# Side-chain swaps in a minibinder against TGA10

The target is the DOG1 domain of TGA10, a transcription factor from Arabidopsis thaliana.

Target sequence: AAVFDMEYARWLEEQQRLLNELRVATQEHLSENELRMFVDTCLAHYDHLINLKAMVAKTDVFHLISGAWKTPAERCFLWMGGFRPSEIIKVIVNQIEPLTEQQIVGICGLQQSTQEAEEALSQGLEALNQSLSDSIVSDSLPPASAPLPPHLSNFMSHMSLALNKLSALEGFVLQADNLRHQTIHRLNQLLTTRQEARCLLAVAEYFHRLQALSSLWLAR

Starting binder, 71 residues: GDLDEDDREELEGYLEELYELFKDQSLSIQRTAMRIVKAYSPRFARRFLKYYYKVDPDDENEKELMKEFLN

Folding the sequences together gives this model.
Amino acid sequence: AAVFDMEYARWLEEQQRLLNELRVATQEHLSENELRMFVDTCLAHYDHLINLKAMVAKTDVFHLISGAWKTPAERCFLWMGGFRPSEIIKVIVNQIEPLTEQQIVGICGLQQSTQEAEEALSQGLEALNQSLSDSIVSDSLPPASAPLPPHLSNFMSHMSLALNKLSALEGFVLQADNLRHQTIHRLNQLLTTRQEARCLLAVAEYFHRLQALSSLWLAR
Amino acid sequence: GDLDEDDREELEGYLEELYELFKDQSLSIQRTAMRIVKAYSPRFARRFLKYYYKVDPDDENEKELMKEFLN
């Protein structure tokens, strides 16, 4: 947990540096190829975050879910260890205008399919939580006799089910990150390089405003 | 204690089965599961950890898990 929090802080510092370079590049009338290089660097840096989260999920998935590594305002929008990608699309769409009719149709379709995938994951997690709750209640069996620990056969059955459900929970968190990664790739395929740059900057500004909101509340 | 041979064999079978349930799970899952095992029976948990759980000597996270639950 502490190691992840340190690595995340370092990731954020590098992210700010890369985004500042991207912002300058968008203002300097660079060629498409030059701008592409800055965009691709920022996208690769997000891949690094996904890798950090995958590593910590193997040792402490509940740290990701709790959001203790985020500011209070950011935690209000936390979903399965991160943001909802369909909500991010909605927030930034006005920042990447003008859009062609084909781009509008594609972005709306992506937003809709992403939201449907999010709902499917949320429904799966809700079903899992219900199943886990039922399993915990069932463990309240009376003591048994004899030299073995009481109810060992029953305990082994419940342990098998609990491990399967915990494995499924880890899987839902990883699938949510996969959805985030796939959504940004699909979005970028619909946009020009300059629109992609504005998109990345708009997302960063959105999260910067959330972080600043937390600071204002805590300073009061 | 005074376990007969059938009871001892049954207990050892369950300990082996428990390791099969653990061995391919992430350490996050294993840590949570180990809390459940310890809450069920600390003696059973210690026996499992000492004699049936195979620690990778190069994995510092598995060593930390052993320290957490054996003490």

The target site comprises a proline-rich loop (P147 to H151), a largely hydrophobic helical face (L152 to E170), and a neighbouring segment (V56 to F62) that offers backbone hydrogen bonds.

All structures and binding outcomes here come from computation, not measurement. Each variant is compared with the parent sequence, meaning the best design so far. Swaps always refer to the binder.

## 1. L11I

L11, in the binder's first helix, rests against target L148. Predicted binding is about the same with isoleucine, so the parent sequence stays. The new side chain also reaches L148, suggesting that this contact accepts either branching pattern.

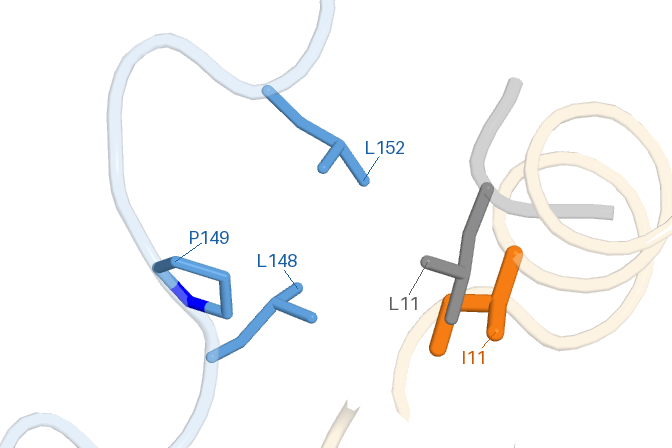
L11I near target L148, P149 and L152, with the old side chain gray, the new one orange and target residues blue. Only one of the repeated predictions is pictured each time, with dashes for its possible hydrogen bonds; a bond that most other predictions lack is treated as absent in the text.

## 2. L18F and Y51F

L18 in helix 1 touches target M156, while Y51 in helix 3 has no stable target contact. The pair weakens predicted binding and is dropped. F18 spreads across target M156, M159 and L163, binder L21 loses its contact with that leucine, and F51 stays off the interface. The ring may crowd its neighbour, but neither swap is tested alone.

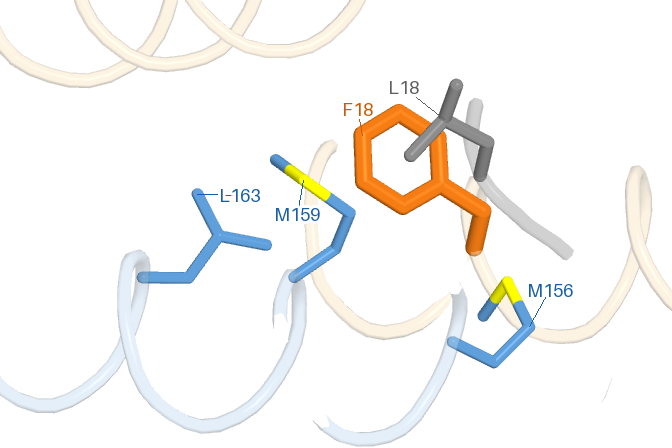
L18F with target M156, M159 and L163.

## 3. L21M and S26T

L21 in helix 1 meets target S160 and L163. S26, in the following loop, touches target K58 and hydrogen-bonds to E170. Predicted binding is stronger, and both swaps enter the parent sequence.

M21 retains the old contacts and adds target M156 and M159, while T26 keeps the hydrogen bond and also leans on target E170. A flexible methionine and an extra methyl group plausibly improve the fit, though their contributions cannot be separated.

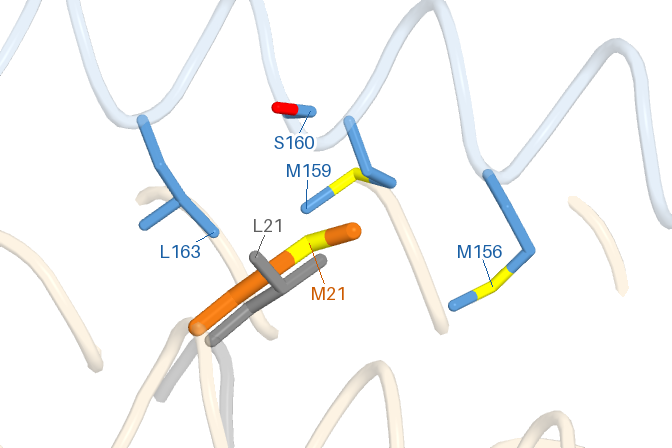
L21M with target M156, M159, S160 and L163.

## 4. Q25R and I29V

Loop residue Q25 only grazes target L163 and S167, and I29 in helix 2 lies against target L166, S167 and E170. This variant leaves predicted binding essentially unchanged and is not kept. R25 hydrogen-bonds to target N164, S167 and the L163 backbone, while V29 loses target E170. New hydrogen bonds do not guarantee a net gain.

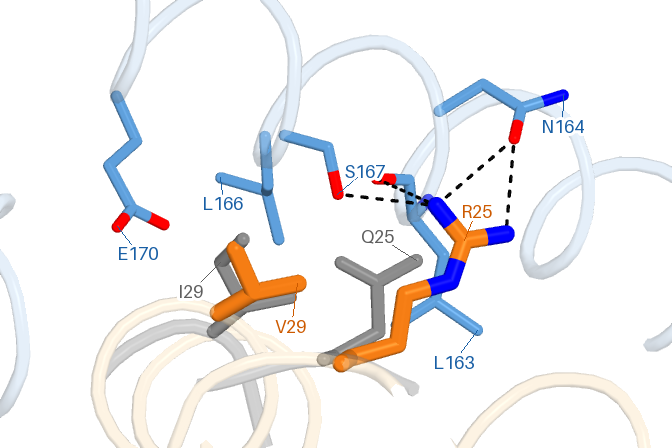
Q25R and I29V with target L163, N164, L166, S167 and E170.

## 5. D7E, Q25R and T32G

D7 in helix 1 has no lasting target contact, Q25 brushes target L163 and S167, and T32 in helix 2 touches target L166. Together the swaps give stronger predicted binding, and all are carried forward.

E7 reaches target L148, R25 lies along target L163 and hydrogen-bonds to N164, and G32 hardly meets the target. Longer reach or reduced crowding could explain the gain, but this variant cannot distinguish them.

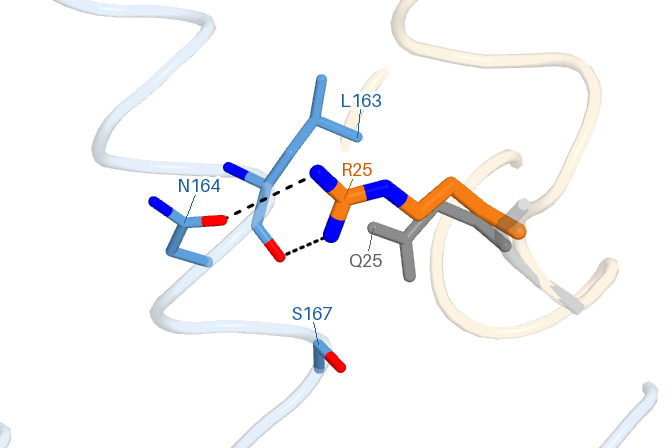
Q25R with target L163, N164 and S167.

## 6. S28Y, R31N and I36W

All three positions lie in helix 2. S28 hydrogen-bonds along the target backbone from A57 to V61, R31 bonds to the target T59 backbone and touches D60, and I36 meets target M159. Predicted binding is far weaker, and the swaps are discarded. The binder cannot be placed reliably, so obstruction by the large rings is only a possibility.

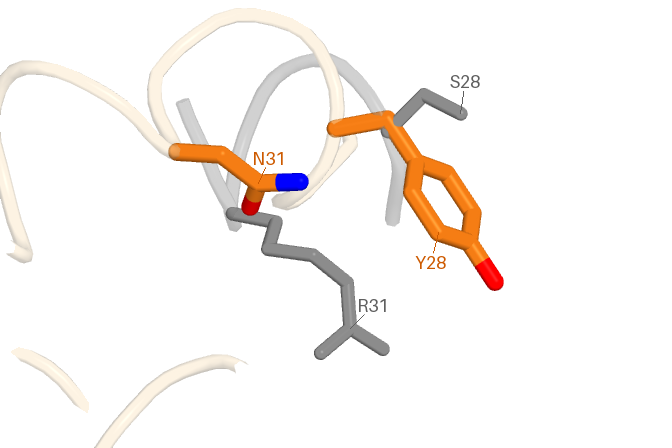
S28Y and R31N, with the old binder laid onto the new pose and no target residue close enough to draw.

## 7. S28F

This swap changes only S28, the serine bonded to the target backbone around K58. The result is weaker predicted binding, so serine stays. F28 touches a broad target patch including F62, L166, L169 and E170, but of its hydrogen bonds only the backbone link to K58 survives. Added surface apparently cannot replace a small, well-placed hydroxyl.

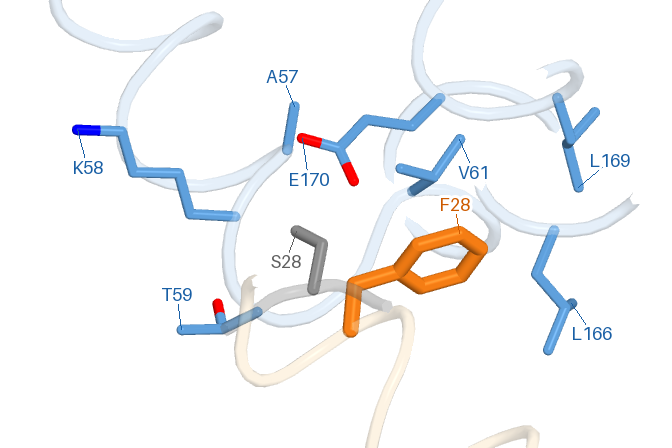
S28F with target A57, K58, T59, V61, L166, L169 and E170.

## 8. Y14I

Y14 in helix 1 sits against target L152 and M156. Little changes in predicted binding, and tyrosine is retained. I14 keeps target L152 and exchanges M156 for P149 and P150, so one hydrophobic arrangement may compensate for the other.

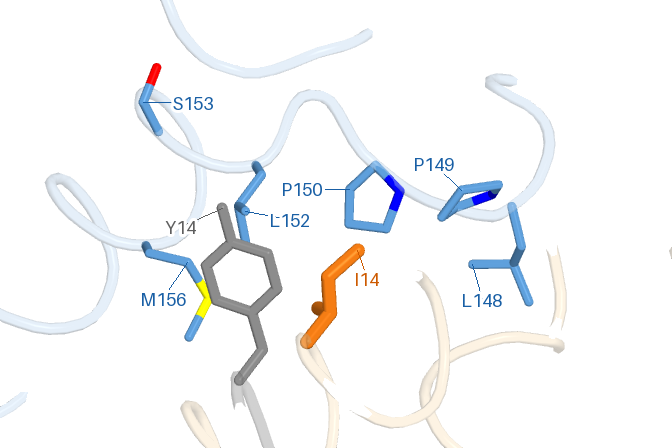
Y14I with target L148, P149, P150, L152, S153 and M156.

## 9. L18I and T26Q

L18 contacts target M156 and M159, while T26 touches target K58 and hydrogen-bonds to E170. Predicted binding becomes far weaker, leaving the parent sequence in place. No dependable pose emerges, so contacts cannot explain the loss. Branching near the helix backbone or an overlong loop side chain could each disturb the fit.

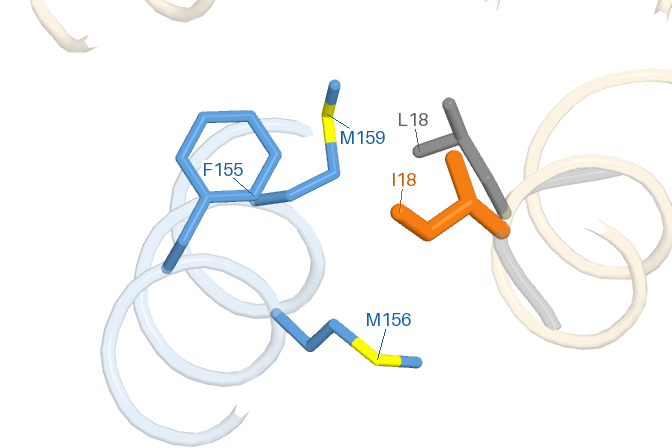
L18I with target F155, M156 and M159.

## 10. E7D, T26S and R31K

E7 touches target L148, T26 meets target K58 and E170, and R31 hydrogen-bonds to the target T59 backbone. Predicted binding is probably weaker, and the variant is set aside. D7 still reaches target L148 and S26 still bonds to target E170, but K31 only skims target T59 and D60. Lysine may be unable to reproduce arginine's hydrogen-bond geometry.

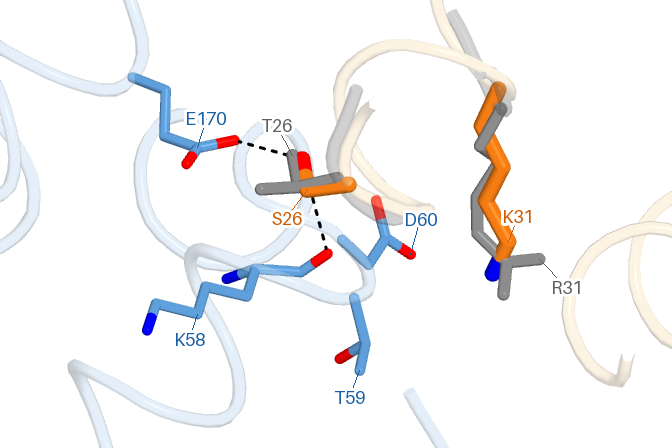
T26S and R31K with target K58, T59, D60 and E170.

## 11. E7D and T26S

E7, beside target L148, and T26, beside target K58 and E170, are trimmed again, this time with R31 intact. Predicted binding roughly matches that of the parent sequence, which stays. D7 shifts to target P147, and S26 keeps the bond to target E170. The comparison points tentatively to R31K as the liability in variant 10.

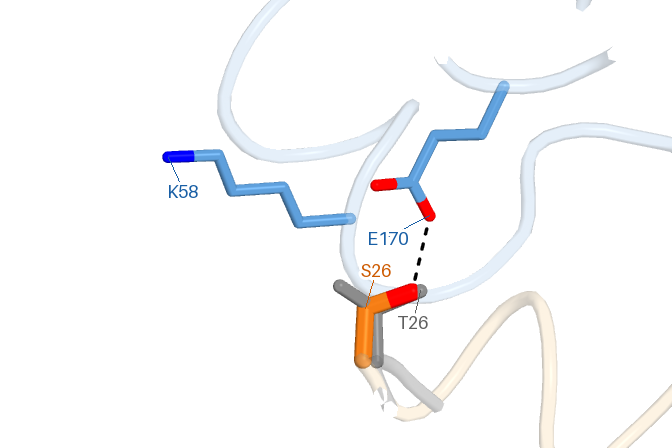
T26S with target K58 and E170.

## 12. I29V

In the parent sequence, I29 rests on target L166 and S167. Valine makes predicted binding stronger and is adopted. It touches the same residues, so the contacts do not explain the gain. The swap was neutral alongside Q25R in variant 4, before D7E and T32G, which suggests that its effect depends on the surrounding sequence.

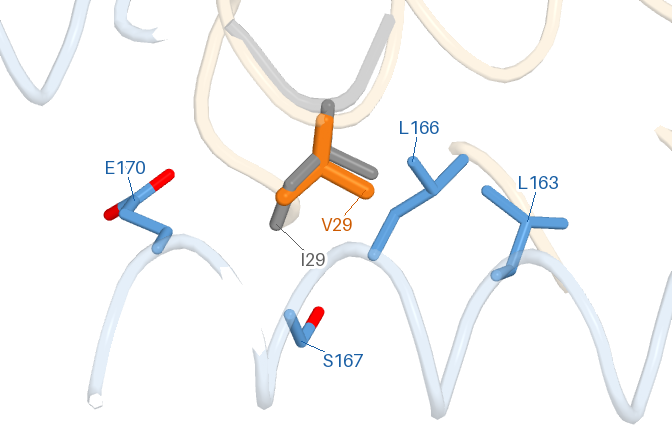
I29V with target L163, L166, S167 and E170.

## 13. G32T

G32 makes only glancing contact with target F62 and L166. With threonine restored, predicted binding is weaker, so glycine remains. T32 engages both target residues, but binder S28 loses hydrogen bonds to the target backbone at T59 and D60. Glycine may let helix 2 settle where that serine bonds best.

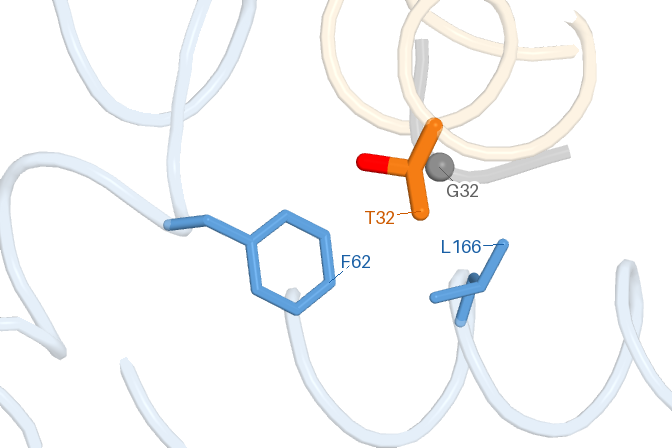
G32T with target F62 and L166.

## 14. T26H, L27E and Y40W

T26 hydrogen-bonds to target E170, and L27 in helix 2 pairs backbones with target K58 and touches T59. Farther along that helix, Y40 nestles against target P149, L152 and F155 and bonds to the P150 backbone. Far weaker predicted binding rules this variant out. Without a trustworthy pose, the loss cannot be assigned to the new charge or to either ring.

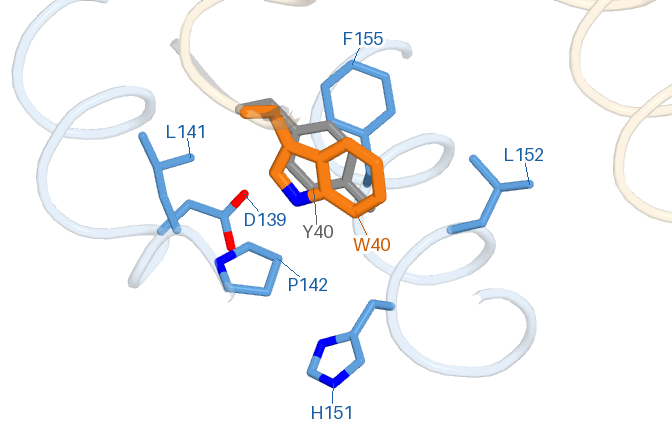
Y40W, with the old binder laid onto the new pose, near target D139, L141, P142, H151, L152 and F155.

## 15. M21Y

M21 lies across target M156, M159, S160 and L163. This single swap makes predicted binding far weaker, and methionine stays. Y21 loses target M159 and S160, while binder Y40 and F44 both lose target L152. A rigid ring seems to fit poorly here and to disturb distant parts of the interface.

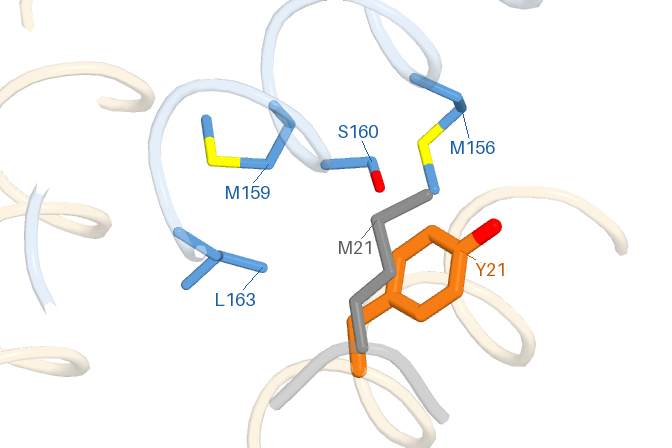
M21Y with target M156, M159, S160 and L163.

## What this target wants from a binder

The best design is variant 12, which carries D7E, L21M, Q25R, S26T, I29V and T32G. Its predicted binding is far stronger than the starting design's, and its interface is modelled with confidence.

Final sequence: GDLDEDEREELEGYLEELYEMFKDRTLSVQRGAMRIVKAYSPRFARRFLKYYYKVDPDDENEKELMKEFLN

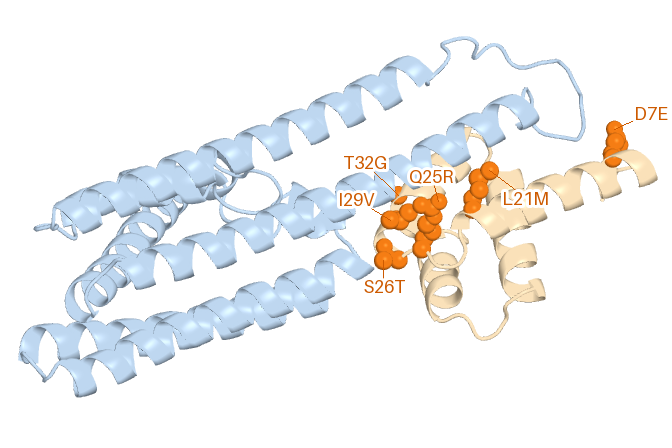
The final complex, with the target pale blue, the binder pale orange and side chains that differ from the start as orange spheres.

The predictions favor aliphatic, adaptable side chains against target M156, M159 and L163, supplied by binder L18 and M21 with support from I36 and V37. Binder Y40 and F44 cover target P149 and L152, while binder positions 11 and 14 each tolerate isoleucine.

On the polar side, they favor binder S28 and probably R31 for bonding to the target backbone, with a small hydroxyl residue at binder position 26 facing target E170. Binder R25 bonds to target N164 and S167, though its own contribution is untested. Near target L166, small residues are preferred: valine at binder position 29 and glycine at 32.

The main thing to avoid is added bulk at the core of the interface. Aromatic swaps at binder positions 21 and 28 weaken predicted binding on their own, as does threonine at 32, and extra contact appears to be a poor trade when it costs hydrogen bonds to the target backbone.